Client: My target is the uncharacterized protein MJ0789 from Methanocaldococcus jannaschii: MKVKIDYDYENDNLLVYKEGAKSKKTLDLDDILIDFDENGDVVGIEILNASKLFNVDKYDLLKNLIKFEAVGKITKDLITLNIKLYLLRRKKEIIKESVVKGLNTIGLKEGEVVIG

My starting nanobody is: EVQVVESGGGLVQPGGSLRLSCAASGFTSSSDLIYLGWYRQAPGNQHERVAIIAIGGRTYYPDSVKGRFTISRDNAKNTGYLQMNSLKSEDTAVYYCATRARDSSGRRGLYWGQGTQVTVSS

Predicted complex (target, then binder):
């Protein structure tokens, strides 16, 4: 399935999702909402206040964001999510990274999850 | 089909309070209501998000309303509320409820109500 990136400039909301995928569960991890399918795979991620989380200009998210990667490690009790934004300005690639941690409150299957 | 209906707008003096309601329907479980948000639009401006309550109960507010507005949800009624206190003239706007929800097929969408007018005027 094709991954889509949609940035709402006015509300600073970054949505990354697999087009056409079905969502079954959603985890609320601070400013991040993570959607999982019936198999436990990540099918979407929505980042509220994204420019603040990554300390970037909203214009960069609107115009210069070329790639999104997120890799998560899920244990029984904890989720760690490493998120990378790839920005292209004047043909130079810049990577912005954030690591977010939280509790596995909805009983997600242990392992590694990837989107992007 | 997921549907959203707002109510509770009106005319109030500066310093006053209003409570807005957002009735959402068209999904089978409260866990399908991923988040409920309130947005406002004054004439000539774009939408401003003023509150979100997420499925886990976390709330988010911009600095312009933090401390004055409180969002809540009643999962038994699939209804969200926005308590607006210490209202100012700059809070005058049409307030829209929007929900991010899964429909019966598991598809995610953002669904908007028609809006309710809030006017703060002395």
């Amino acid at each position: 399935m094709k991954v889509k990136i949609d940035y709402d400039y006015e509300n600073d909301n970054l949505l990354v999702y697999k087009e056409g995928a079905k969502s079954k569960k959603t985890l609320d991890l601070d400013d991040i909402l993570i959607d999982f399918d019936e198999n436990g795979d990540v099918v979407g991620i929505e980042i509220l206040n994204a420019s603040k989380l990554f300390n970037v200009d909203k214009y960069d998210l609107l115009k210069n964001l070329i790639k999104f990667e997120a890799v998560g490690k899920i244990t029984k009790d904890l989720i760690t999510l490493n998120i990378k934004l790839y920005l292209l300005r004047r043909k130079k690639e810049i990577i912005k990274e954030s690591v977010v941690k939280g509790l596995n409150t909805i009983g997600l299957k242990e392992g590694e999850v990837v989107i992007g | 089909e997921v549907q959203v209906v707002e109510s509770g707008g009106g005319l109030v003096q500066p310093g006053g309070s209003l409570r807005l309601s957002c009735a959402a329907s068209g999904f089978t479980s409260s866990s399908d209501l991923i988040y409920l948000g309130w947005y406002r639009q004054a004439p000539g401006n774009q939408h401003e998000r003023v509150a979100i309550i997420a499925i886990g109960g976390r709330t988010y507010y911009p600095d312009s309303v933090k401390g004055r507005f409180t969002i809540s949800r009643d999962n038994a009624k699939n209804t969200g509320y926005l308590q607006m206190n210490s209202l100012k003239s700059e809070d005058t706007a049409v307030y829209y409820c929007a929900t991010r929800a899964r429909d019966s097929s598991g598809r995610r969408g953002l669904y908007w109500g028609q809006g309710t007018q809030v006017t703060v005027s002395s």

How does it sit?

Consultant: With each chain numbered sequentially, the binder's CDR2 residues Arg58 and Tyr60 meet the target's acidic patch of Asp28, Asp30 and Asp31. In CDR3, Arg100 and Arg108 pair with target Glu46 and Asp35, while Arg102 and Gly106 hold target Ser23. CDR1's Tyr35 lies against target Leu33 and Glu46, and the framework touches target Glu10 and Asn11. All structures and binding effects here are computed estimates, untested by experiment.

Client: What about lysine in place of Arg58 and glutamate in place of Gly106?

Consultant: The modelled interaction gets much weaker. Arg58 formed a salt bridge with target Asp30, and Gly106 a backbone hydrogen bond with target Ser23. The variant cannot be placed reliably, so neither mutation can be singled out. The starting design remains our template.

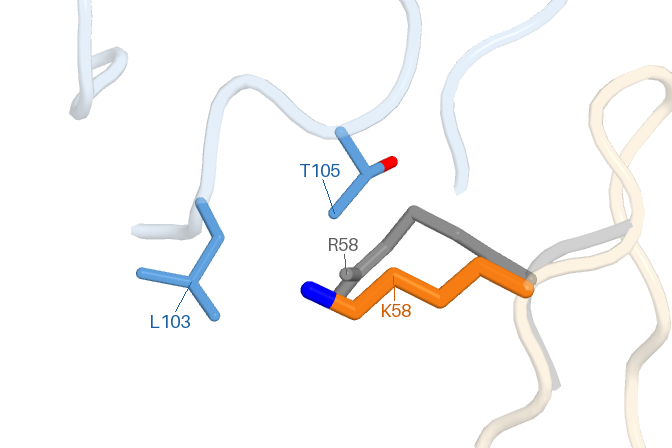
Lysine in place of Arg58 near target Leu103 and Thr105, with the old binder overlaid on the new pose, the old side chain gray, the new orange and target residues blue. Here and below, any dashes link polar atoms that lie close in one sampled model; the text counts only contacts that most of the models share.

Client: And threonine in place of Ala54, with tyrosine in place of Arg100?

Consultant: Again the predicted interaction is far weaker, and the template stays. Ala54 only grazed target Asp28 and Leu33, whereas Arg100 paired with target Glu46. Neutral tyrosine cannot supply that salt bridge, a possible cause, though the new arrangement is too uncertain to tell.

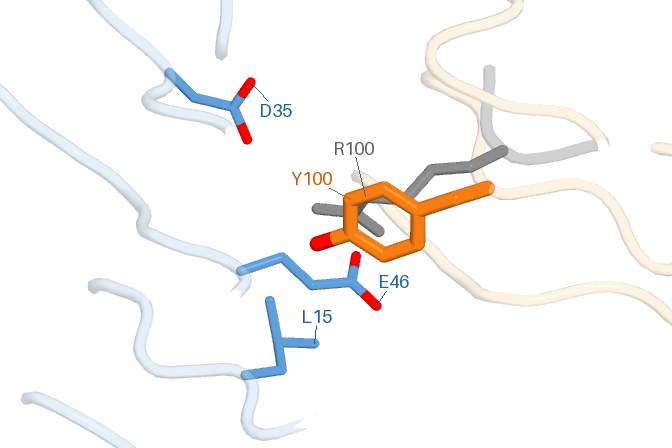
Tyrosine in place of Arg100, with target Leu15, Asp35 and Glu46.

Client: Suppose we put threonine in place of both Tyr35 and Ala54, and serine in place of Gly56?

Consultant: That strengthens the modelled interaction and becomes the template. Thr54 and Ser56 both hydrogen-bond to target Asp28, which their predecessors hardly reached, and Thr54 rests on target Leu33. Small hydroxyl side chains plausibly suit a carboxylate this close. Thr35 gives up tyrosine's hydrogen bond to target Glu46, but this variant cannot separate the three effects.

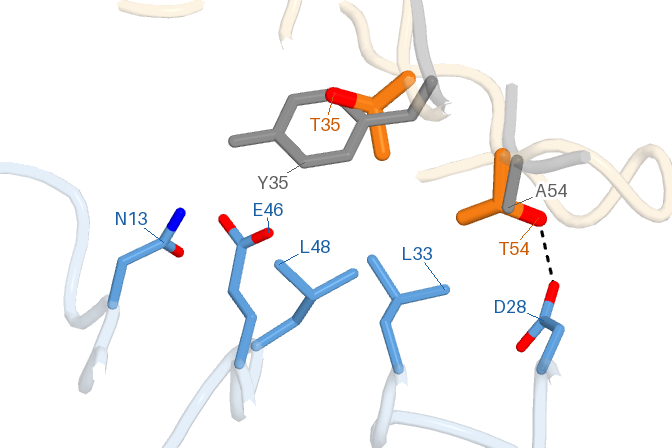
Threonines in place of Tyr35 and Ala54, with target Asp28, Leu33 and Glu46.

Client: How about asparagine in place of Thr54, lysine in place of Arg58 and tyrosine in place of Arg108?

Consultant: Predicted binding weakens sharply, so none is kept. No dependable pose emerges. Tyrosine cannot reproduce Arg108's salt bridges to target Asp35 and Glu46, but disturbing CDR2's hold on target Asp28 and Asp30 could also matter.

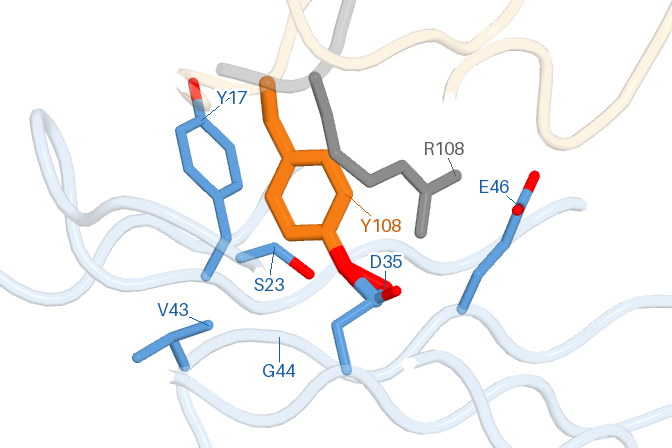
Tyrosine in place of Arg108, with target Tyr17, Asp35 and Glu46.

Client: What does aspartate in place of Ser105 do?

Consultant: The modelled interaction is essentially unchanged, and serine stays. Either residue only brushes target Lys22, so the added negative charge gains no salt bridge.

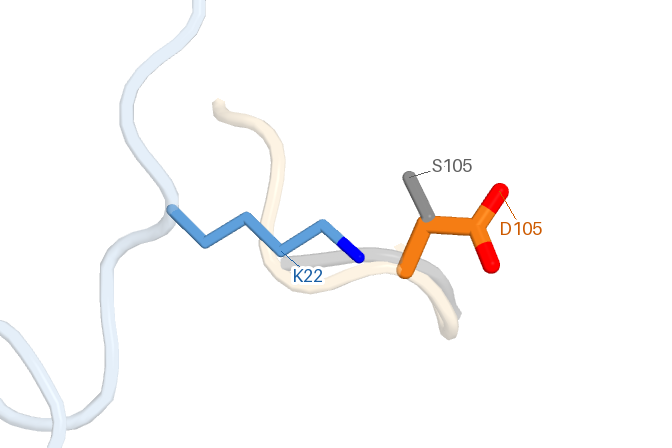
Aspartate in place of Ser105, with target Lys22.

Client: And threonine in place of Ser56, with lysine in place of Arg58?

Consultant: Predicted strength holds about level, leaving the template as it is. Thr56 keeps the hydrogen bond to target Asp28. Lys58 keeps the salt bridge to target Asp30, though not arginine's bond to its backbone. Preserving the hydroxyl and the charge seems sufficient, which casts suspicion on Glu106 in the first variant.

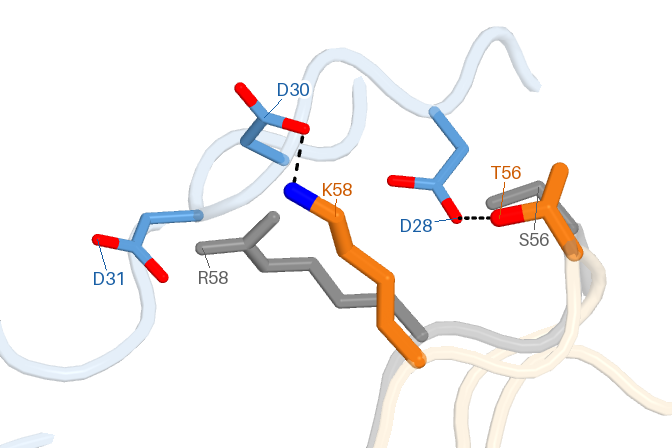
Lysine in place of Arg58 and threonine in place of Ser56, with target Asp28, Asp30 and Asp31.

Client: What about proline in place of Ser104 and leucine in place of Arg107?

Consultant: The modelled interaction gets stronger, and both carry forward. Arg107 scarcely met target Gly20, whereas Leu107 lies against target Lys22, whose hydrocarbon stem may prefer an uncharged neighbour. Position 104 has no lasting contact either way. Proline might stiffen CDR3, but the credit cannot be divided.

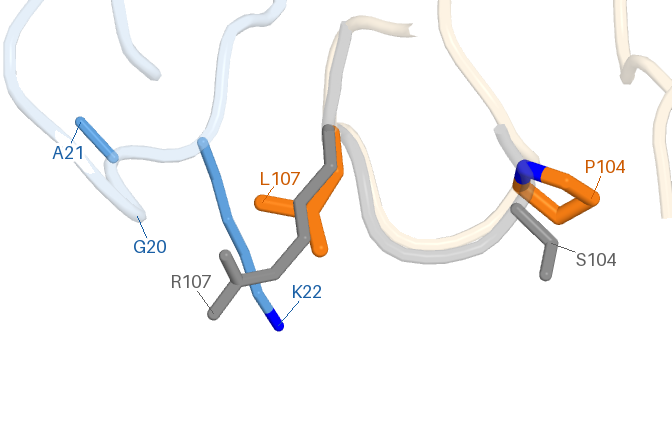
Leucine in place of Arg107 and proline in place of Ser104, with target Gly20, Ala21 and Lys22.

Client: Consider tryptophan in place of Arg102 and asparagine in place of Gly106.

Consultant: The result is a much weaker modelled interaction, so both are dropped. Trp102 touches target Ser23 and Asp35 but lacks arginine's hydrogen bonds to target Ser23 and Thr26. Asn106 loses glycine's backbone bond to target Ser23. This edge of the target appears to need polar pairing that bulk cannot replace.

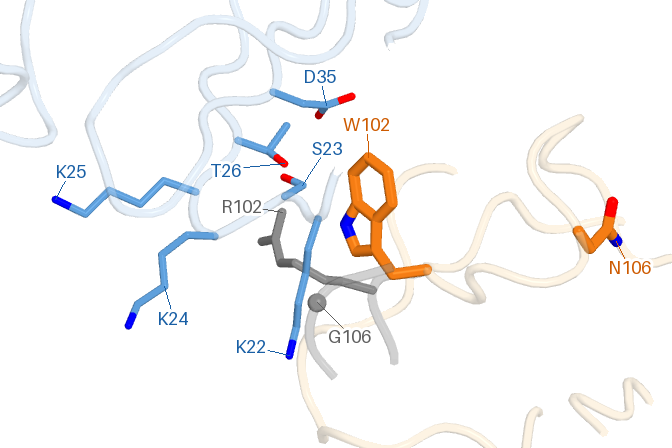
Tryptophan in place of Arg102 and asparagine in place of Gly106, with target Lys22 through Thr26 and Asp35.

Client: And lysine in place of Tyr60, with tyrosine in place of Leu107?

Consultant: Together they strengthen predicted binding, giving a new template. Tyr60 hydrogen-bonded to target Asp30 and Asp31; Lys60 forms salt bridges with both, a natural match for an acidic loop. Tyr107 retains the contact with target Lys22 and extends to Gly20 beside it. Either mutation could contribute.

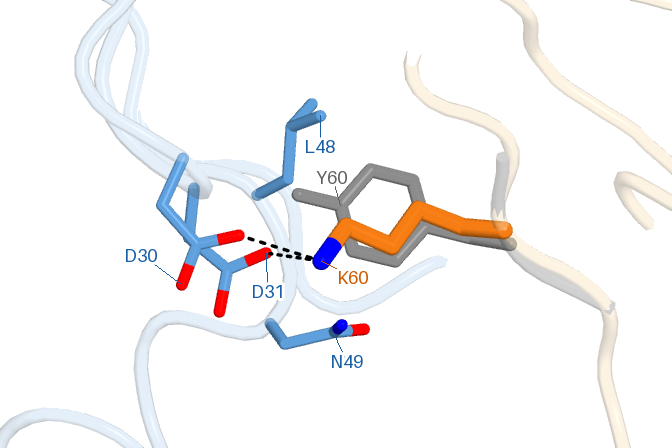
Lysine in place of Tyr60, with target Asp30, Asp31 and Leu48.

Client: What happens with alanine in place of Ser30 and aspartate in place of Ser105?

Consultant: The interaction is modelled as stronger, and both are kept. Position 30 has no persistent target contact before or after, and Asp105 still only skims target Lys22. Framework Arg49 gains a hydrogen bond to target Asn13, but the mutated residues' own contacts do not explain the gain.

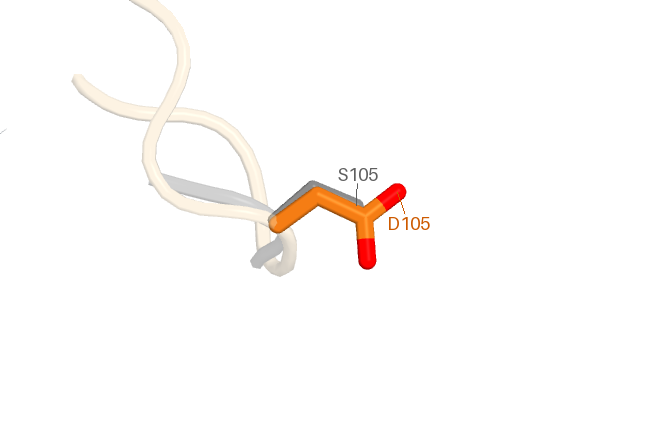
Aspartate in place of Ser105, with no target residue close enough to draw.

Client: And leucine in place of Ser29?

Consultant: Computed binding grows stronger, so Leu29 joins the template. Neither residue steadily touches the target from this CDR1 position. Elsewhere, binder His47 gains a hydrogen bond to target Asn11 as binder Arg49 loses one, and Lys60 settles against target Asp31 and Leu48. Any benefit looks indirect.

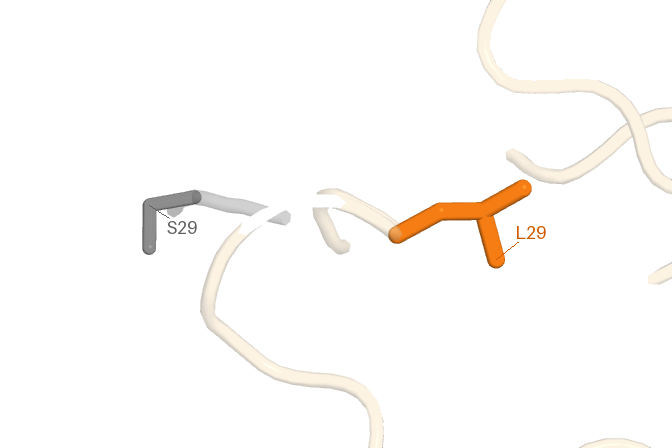
Leucine in place of Ser29, with the old binder overlaid on the new pose and no target residue near enough to draw.

Client: How about lysine in place of Thr54 and glycine in place of Tyr107?

Consultant: The modelled interaction gets weaker, and the template stands. Lys54 gains salt bridges to target Asp28 and Asp30 but loses threonine's packing against target Leu33. Gly107 gives up the contacts with target Gly20 and Lys22, and the binder shifts. Extra charge pairs apparently cannot offset those changes.

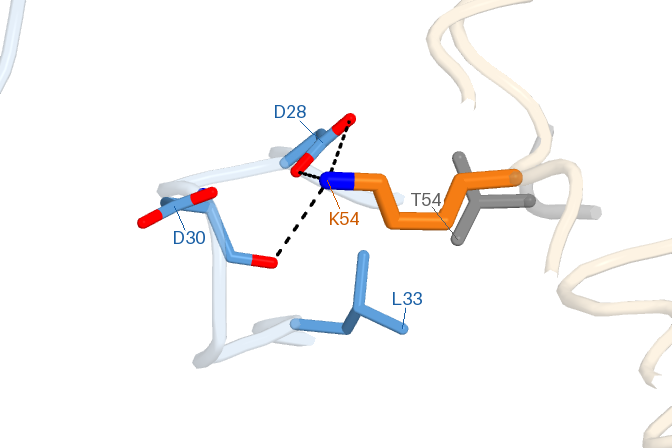
Lysine in place of Thr54, with target Asp28, Asp30 and Leu33.

Client: What if tyrosine returns in place of Thr35?

Consultant: Predicted binding becomes far weaker, so threonine stays. Tyrosine recovers its contacts with target Leu33 and Glu46, including the hydrogen bond. However, Arg100 stops packing against target Glu46, and both Arg102's packing and Gly106's backbone bond with target Ser23 disappear. This lone mutation shows that threonine is preferred here, perhaps because the large ring displaces CDR3.

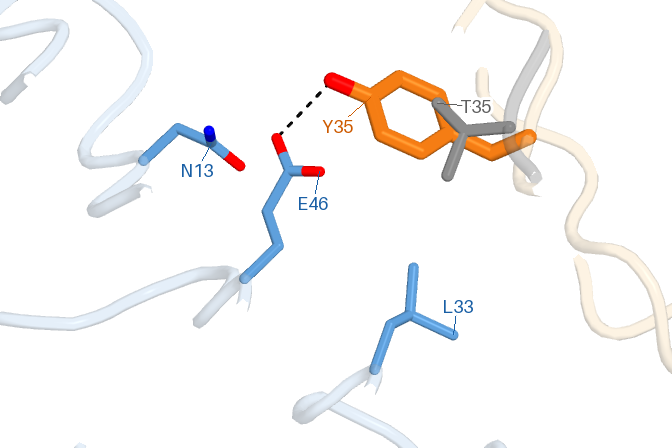
Tyrosine in place of Thr35, with target Asn13, Leu33 and Glu46.

Client: And arginine in place of Ile55, with leucine in place of Tyr107?

Consultant: That greatly weakens the modelled interaction, and neither is adopted. Ile55 rested on target Thr26, and Tyr107 on target Gly20 and Lys22; the variant has no trustworthy pose to compare. Since an earlier template accommodated Leu107, the likelier cause is a long, charged arginine at a hydrophobic contact.

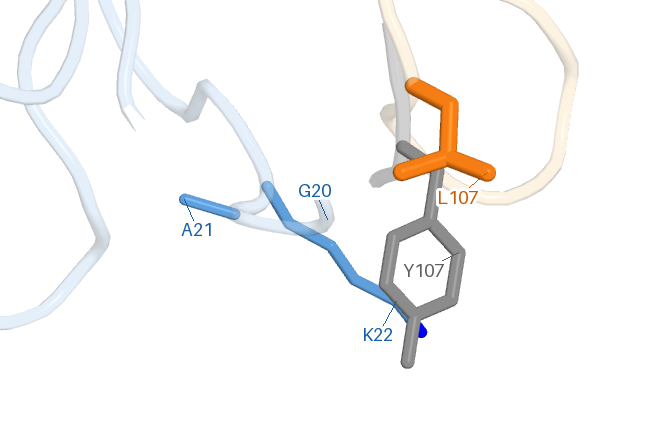
Leucine in place of Tyr107, with target Gly20, Ala21 and Lys22.

Client: What about serine in place of Thr28 and glycine in place of Ser56?

Consultant: The predicted interaction is much weaker, so the template is retained. Binder position 28 makes no stable contact either way. Gly56 bonds to target Asp28 through its backbone but loses serine's packing there. The missing side chain is the probable cause, though it is not isolated.

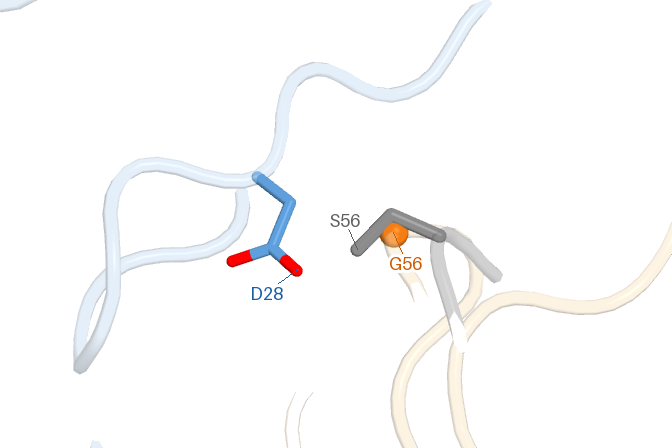
Glycine in place of Ser56, with target Asp28.

Client: Which design comes out best overall?

Consultant: The current template, with a far stronger predicted interaction than the start: EVQVVESGGGLVQPGGSLRLSCAASGFTLASDLITLGWYRQAPGNQHERVAIITISGRTKYPDSVKGRFTISRDNAKNTGYLQMNSLKSEDTAVYYCATRARDPDGYRGLYWGQGTQVTVSS

It carries Leu29, Ala30, Thr35, Thr54, Ser56, Lys60, Pro104, Asp105 and Tyr107.

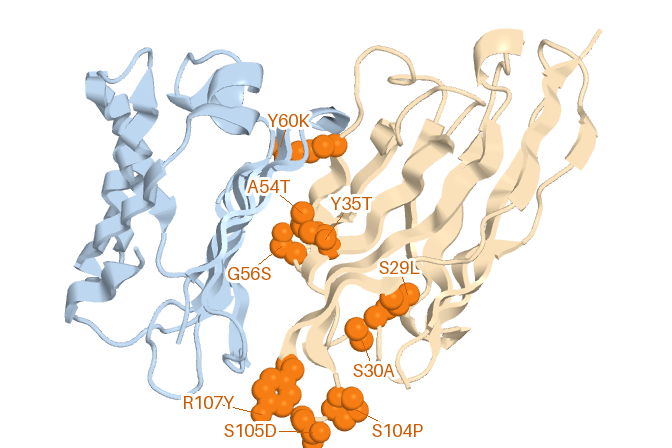
The final complex, with the target pale blue, the binder pale orange and side chains that differ from the start as orange spheres.

Client: So what does this target want from a binder?

Consultant: The predictions favor small hydroxyl side chains at binder positions 54 and 56 around target Asp28, positive charges at 58 and 60 facing target Asp30 and Asp31, and hydrophobic Ile55 against target Thr26. In CDR3, they favor Arg100 and Arg108 for target Glu46 and Asp35, Arg102 and Gly106 for hydrogen bonds to target Ser23, and a sizeable uncharged residue at 107 against target Lys22. Framework Gln46, His47 and Arg49 hold the target's Glu10 and Asn11, while Leu29 seems to help indirectly.

They argue against tyrosine at 35 and, less directly, against aromatics replacing the contacting CDR3 arginines or glycine at 56 or 107. A mutation that gains contacts locally can still weaken the modelled interaction, so judge it by the whole interface.